User: The target is a Streptomyces anti-anti-sigma factor. Where does this minibinder sit on it?

Target: MSSSPRSPALLVHQYARNESWVVAAEGELDAETLAPLKQALEEAAAIREIVVFDASAVPFADSSTLNLLLQIHRRTTLRIAGAQPQLLRVLEITGADLALALFPNLTDACKAPAS

Starting binder: SIFLVKQLEALFEEIISKFAKGEEGIDLDKLKKEFKDIVEKLFKASPDVAKEAISGFLGGMIKFNLQKPEDVNDDYDKLFIGLIDIAFELDAQN

Co-folded model of the target and the binder:
């Protein structure tokens, strides 16, 4: 996995939707851009039992991103919504798709019952 | 081939054993090279078998990470990231 140093700055925002806390990112994720997402996910995981990562605007994610998602999943219930084909392939080739809760879109991720 | 899959399984057990016992001075470059050498041969023999074996190997590392967080450290993370990068490089080449 390689990073794209010419990518726009990663945009991260978070908000409540129903009983879910959503952390959304827009842009490419790699070791050089990951910090704002890492901070947001760590803050959310510290206070929420369920955190939804909205990945629908993330066209690229590397191995460092996967490692971060696993770290967050150890601390809280992490749901991943709208993963694009490249991230899905990362999850599939590593077997992480069996460890992480994946949803095709944000609506499904936010309405799914806990456990 | 079954021989290569067994070599990869043995490497997995070696890695997990080293971290589970808190072994010091783990040579990450050596482990990455061993993984790469085996997986290169697996891809040449059967890409489908290689992909399945990689998924099992890395999936096992994920399982260990989630079940034994006290045994996971910065070296484990570096190894895991490096093995994912190797797997993707080899998959793209085959």
């Amino acid at each position: 996995m390689s990073s794209s140093p010419r990518s726009p700055a990663l945009l991260v925002h978070q908000y409540a939707r129903n009983e879910s806390w959503v952390v959304a990112a827009e842009g490419e994720l790699d070791a050089e851009t990951l910090a704002p997402l890492k901070q947001a996910l760590e803050e959310a995981a510290a206070i929420r039992e369920i955190v939804v990562f909205d990945a629908s605007a993330v066209p690229f994610a590397d191995s460092s991103t996967l490692n971060l998602l696993l770290q967050i999943h150890r601390r809280t219930t992490l749901r991943i919504a709208g993963a694009q084909p490249q991230l899905l392939r990362v999850l599939e080739i590593t077997g992480a798709d069996l460890a992480l809760a994946l949803f095709p879109n944000l609506t499904d991720a936010c309405k799914a019952p806990a456990s | 081939s079954i021989f290569l899959v067994k070599q990869l399984e043995a490497l997995f057990e070696e890695i997990i054993s080293k971290f589970a016992k808190g072994e010091e001075g783990i040579d990450l470059d050596k482990l990455k090279k061993e993984f790469k050498d085996i997986v290169e041969k697996l891809f040449k023999a059967s890409p489908d078998v290689a992909k399945e074996a990689i998924s099992g190997f890395l999936g096992g590392m994920i399982k260990f990470n989630l079940q034994k967080p006290e045994d996971v450290n910065d070296d484990y993370d570096k190894l895991f990231i490096g093995l994912i990068d190797i797997a993707f490089e080899l998959d793209a080449q085959n």

Advisor: Binder helices 3 and 4 cover a mostly helical site, spanning target Ser63 to Arg74 and Arg89 to Ala99. All structures and outcomes here are computed predictions, not measurements.

User: Does the D77H variant represent an improvement in binding?

Advisor: No, a predicted regression. On helix 4, Asp77 hydrogen-bonds to target Gln71. Histidine bonds to target Asn67 instead, and binder Leu66 loses contact with target His73, apparently a poor exchange.

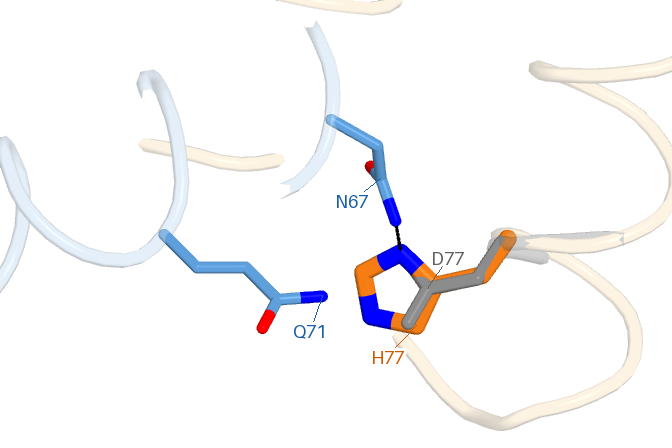
D77H beside target Asn67 and Gln71, with the old side chain gray, the new one orange and target residues blue. Only one of the repeated predictions is pictured each time, with dashes for its possible hydrogen bonds; some don't hold up in repeat predictions, and the text doesn't count them.

User: Would the binder bind better or worse after F88V?

Advisor: Far better, by prediction. Phe88 on helix 4 rests against target Val90 and Ile93, which valine only grazes. The ring may crowd this spot, though the contacts alone don't explain the gain. This design becomes the parent sequence, the base for subsequent mutations.

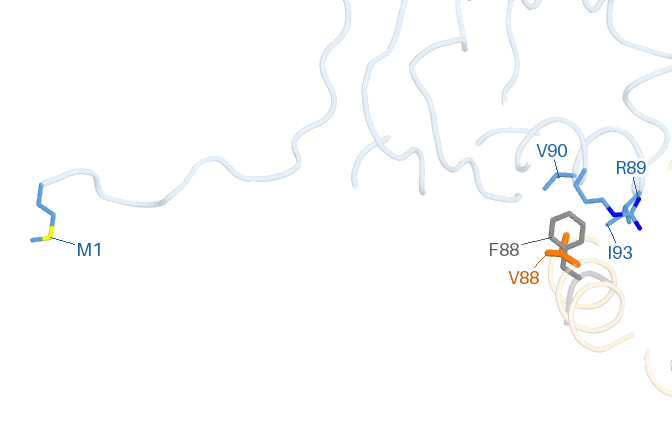
F88V with target Met1, Arg89, Val90 and Ile93.

User: Does K51R/N65Q weaken or strengthen the association?

Advisor: It is predicted to strengthen it. On helix 3, Arg51 stays near the like-charged target Arg89 but now meets target Ile93, as does binder Ile54. Gln65 lacks asparagine's hydrogen bond to target Arg74, and binder Ile62 leaves target Thr94. The added packing may outweigh these losses, but neither mutation can be credited alone. Both join the parent sequence.

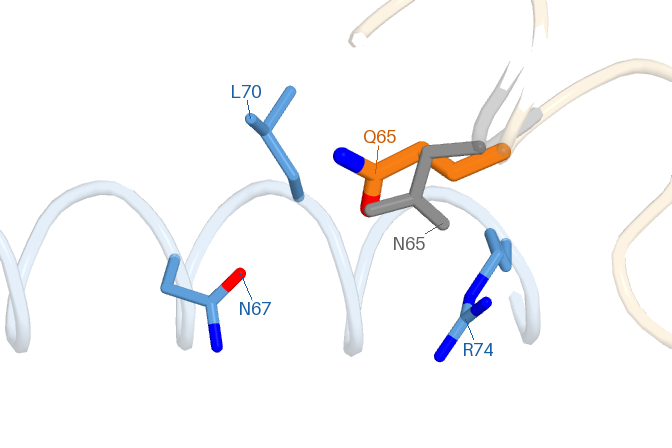
N65Q with target Asn67, Leu70 and Arg74.

User: Will the target be bound less tightly after I84M/D91A?

Advisor: Yes, much less tightly in the prediction. On helix 4, Met84 keeps isoleucine's contacts with target Ser63, Leu66 and Thr94, while Ala91 loses aspartate's salt bridge to target Arg89. The missing charge or the longer methionine could be responsible.

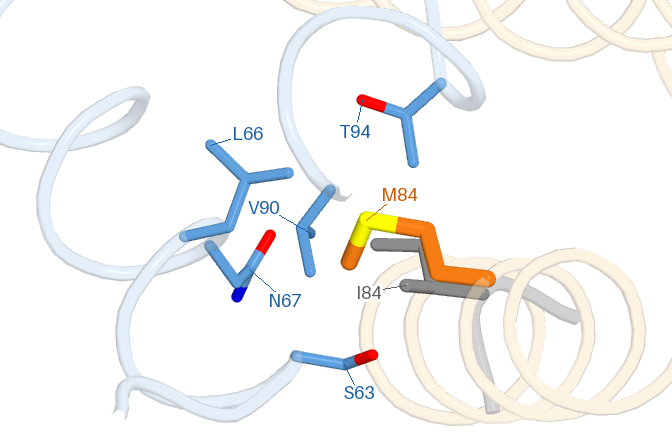
I84M with target Ser63, Leu66, Asn67, Val90 and Thr94.

User: Is I54W/D85H an improvement?

Advisor: No, a large computed regression. Trp54 on helix 3 only brushes target Ile93, and binder Arg51 loses that contact. His85 on helix 4 gives up aspartate's hydrogen bond to target Ser63, so both parts of the site seem to suffer.

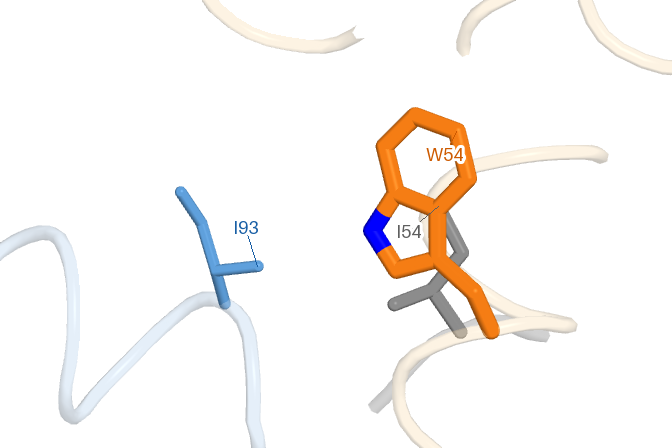
I54W with target Ile93.

User: Would binding be better or worse after I81Q/D91K?

Advisor: Far worse, the prediction suggests. Gln81 on helix 4 trades packing against target Asn67 for a hydrogen bond. Lys91 cannot pair with target Arg89, and binder Arg51 and Ile54 come off target Ile93. New contacts from binder Ile62 and Gln65 apparently cannot compensate.

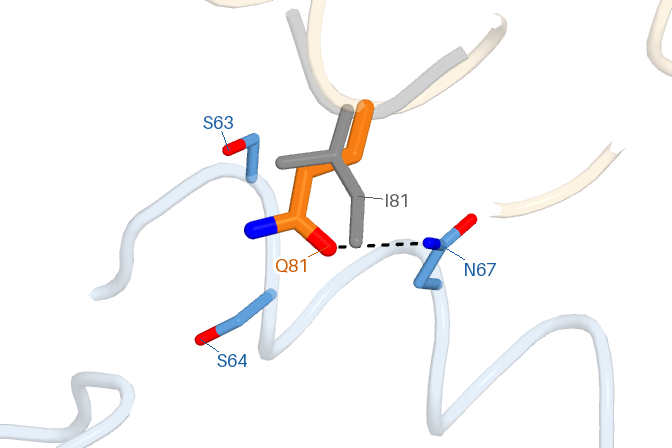
I81Q with target Ser63, Ser64 and Asn67.

User: Does I54V/D91L weaken or strengthen the association?

Advisor: It greatly weakens the modelled association. The shorter Val54 no longer reaches target Ile93, and binder Arg51 also slips off it. Leu91 still touches that residue but forfeits the salt bridge to target Arg89. Either mutation could be costly.

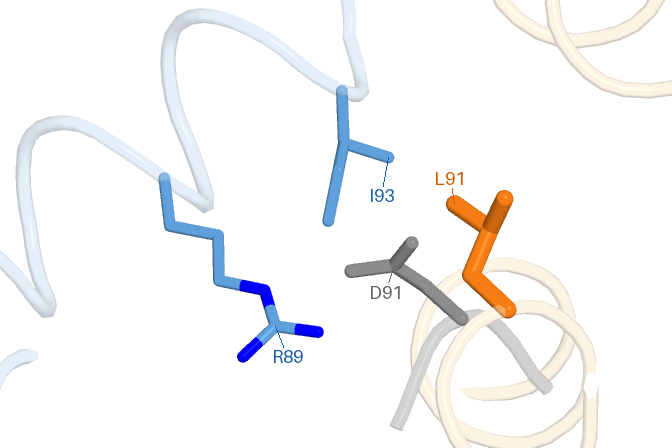
D91L with target Arg89 and Ile93.

User: Will the target be bound less tightly after S55R/I84V?

Advisor: No, tighter binding is predicted. Ser55 on helix 3 hardly reaches the target. Arginine hydrogen-bonds to the target's Glu92 backbone, lies against its Gly95 and Leu98, and forms a salt bridge with its Asp97. Val84 keeps isoleucine's partners, while binder Ile62, Asp77 and Phe80 gain packing. Arginine's reach and charge are a plausible cause, though the mutations are not separated. Both enter the parent sequence.

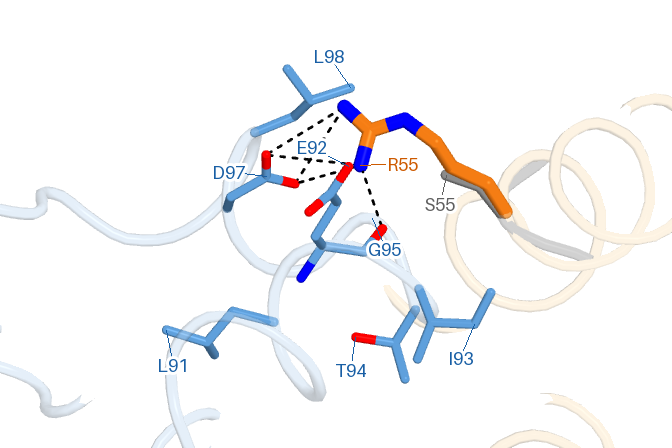
S55R with target Leu91, Glu92, Ile93, Thr94, Gly95, Asp97 and Leu98.

User: Does V84D/D91K improve binding?

Advisor: No, predicted binding falls sharply. Asp84 hydrogen-bonds to target Ser63 but abandons target Leu66 and Thr94, and a charge is probably costly in this partly nonpolar spot. Lys91 switches the salt bridge from target Arg89 to Glu92.

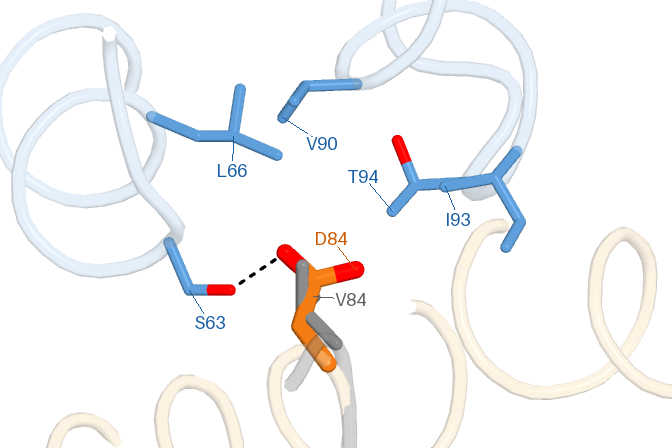
V84D with target Ser63, Leu66, Val90, Ile93 and Thr94.

User: Would the binder do better or worse after I2E/K18P?

Advisor: Neither, binding is expected to be similar. Both positions lie on helix 1, without lasting target contact before or after. The parent sequence stays.

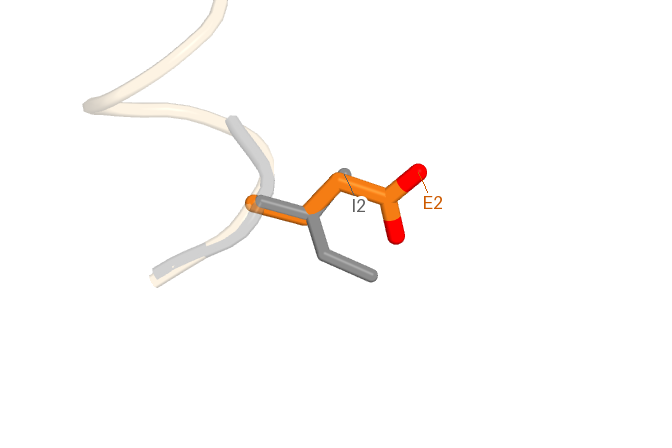
I2E, with no target residue near enough to draw.

User: Does Y76F/I81V weaken or strengthen the association?

Advisor: Neither, as modelled, so they are not kept. On helix 4, position 76 makes no persistent target contact with either ring. Val81 retains target Ser63 and Asn67 but loses Ser64, which seems dispensable.

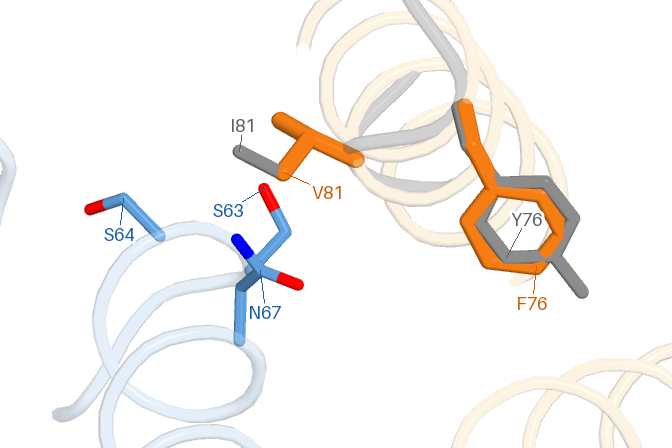
I81V and Y76F with target Ser63, Ser64 and Asn67.

User: Will the target be held less tightly after V84H/D85H?

Advisor: Yes, far less tightly, by prediction. His84 adds hydrogen bonds to target Ser63 and the Val90 backbone, and His85 has a backbone hydrogen bond with that serine. However, binder Arg55 loses target Leu98, and binder Leu66 loses target His73. The bulkier rings may unsettle the wider interface despite their local contacts.

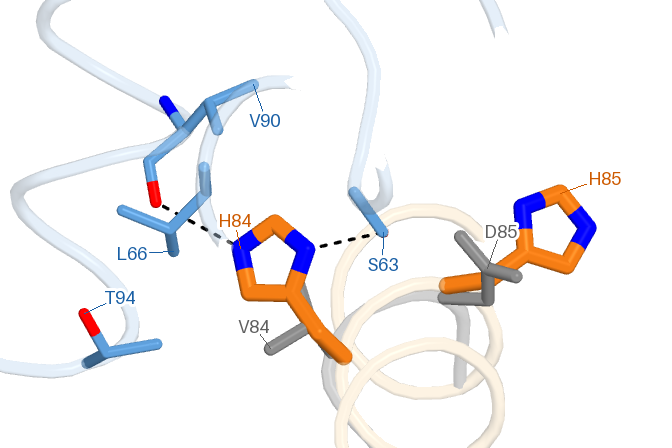
V84H and D85H with target Ser63, Leu66, Val90 and Thr94.

User: Does I81Y represent an improvement?

Advisor: No, a large predicted regression. Tyr81 gains a backbone hydrogen bond with target Ser63 but leaves target Asn67. Binder Asp77 also loses target Asn67 and Gln71, and binder Leu66 loses target His73. Since valine is tolerated here, the ring is probably too large.

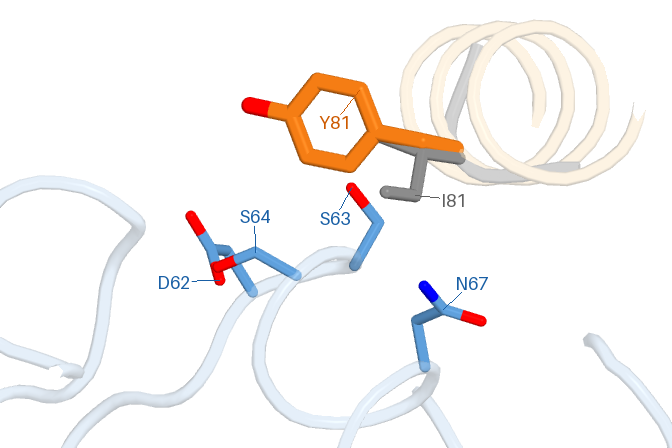
I81Y with target Asp62, Ser63, Ser64 and Asn67.

User: Would binding be better or worse after R51L/Q65M?

Advisor: Neither, it is computed to be similar. Leu51 removes the like charge near target Arg89 but only skims target Ile93, changes that may offset each other. In the parent sequence, Gln65 now touches target Leu70 and hydrogen-bonds to target Arg74. Methionine keeps that packing and has a backbone bond instead. Neither mutation is kept.

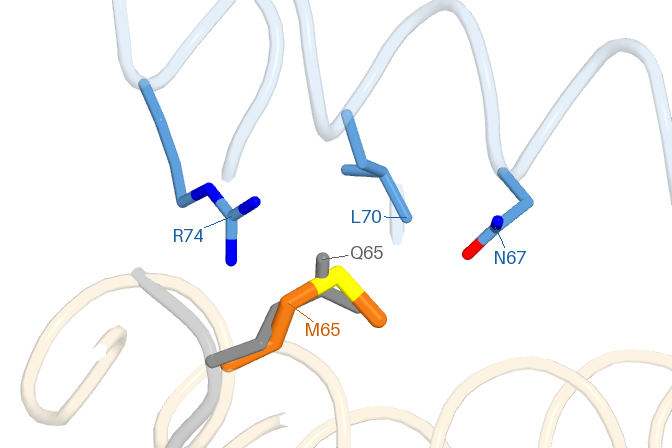
Q65M with target Asn67, Leu70 and Arg74.

User: Does Q65I weaken or strengthen the association?

Advisor: It does neither in the prediction. Isoleucine stays against target Leu70 without bonding to target Arg74, suggesting that this hydrogen bond adds little. Gln65 remains.

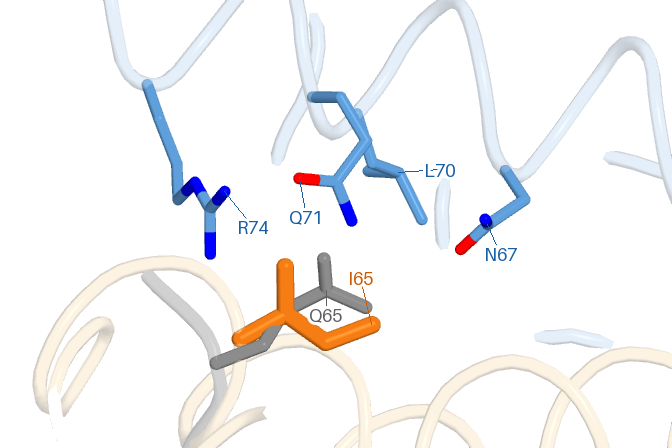
Q65I with target Asn67, Leu70, Gln71 and Arg74.

User: Will the target be bound less tightly after I81V/D91R?

Advisor: No, about equally tightly, as modelled. Val81 again loses target Ser64, while Arg91 keeps target Ile93 and pairs with target Glu92 instead of Arg89. Aspartate therefore appears replaceable here, though the parent sequence is unchanged.

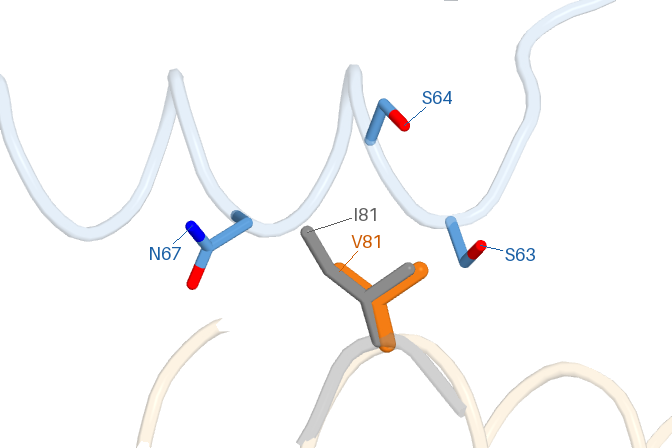
I81V with target Ser63, Ser64 and Asn67.

User: Does F12Y/K68A improve binding?

Advisor: No, predicted binding is neither better nor worse. Position 12 on helix 1 stays off the interface. Ala68, in a loop, gains a backbone hydrogen bond with target Arg74, as do binder Gln65 and Glu70, without evident benefit. These mutations are not kept.

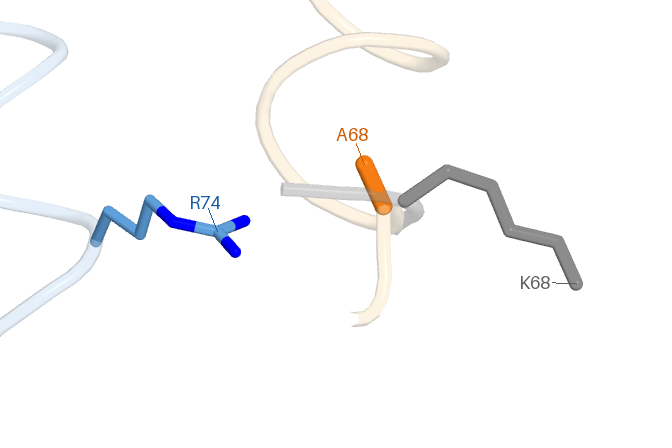
K68A with target Arg74.

User: Which design is best overall, and what does this target want?

Advisor: The design carrying K51R/S55R/N65Q/I84V/F88V, which is predicted to bind far better than the start.

Its sequence: SIFLVKQLEALFEEIISKFAKGEEGIDLDKLKKEFKDIVEKLFKASPDVAREAIRGFLGGMIKFQLQKPEDVNDDYDKLFIGLVDIAVELDAQN

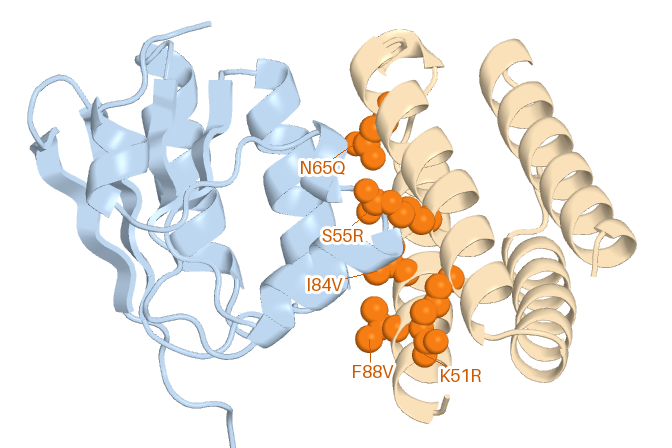
The final complex, with the target pale blue, the binder pale orange and side chains that differ from the start as orange spheres.

On binder helix 3, the predictions favor a long, positive residue at 55 to reach target Asp97 and the Glu92 backbone, with Arg51 and Ile54 against target Ile93. Binder Leu58, Ile62 and Leu66 supply nonpolar packing across target Thr94, Leu70 and His73, while binder Gly59 bonds backbone to backbone with target Thr94. Position 65 accepts glutamine, methionine or isoleucine against target Leu70.

On helix 4, they favor compact aliphatic side chains: isoleucine or valine at 81 and 84, and valine rather than phenylalanine at 88, the clearest single gain. Binder Phe80 covers target Leu66 and Leu70, and aspartates at 77 and 85 hydrogen-bond to target Gln71 and Ser63. Position 91 suits aspartate paired with target Arg89, or arginine paired with target Glu92.

The predictions disfavor histidine at binder position 77 and tyrosine at 81. With less certainty, because the mutations come in pairs, they also disfavor long, bulky or charged residues at 84, glutamine at 81, histidine at 85, tryptophan or valine at 54, and alanine, leucine or lysine at 91.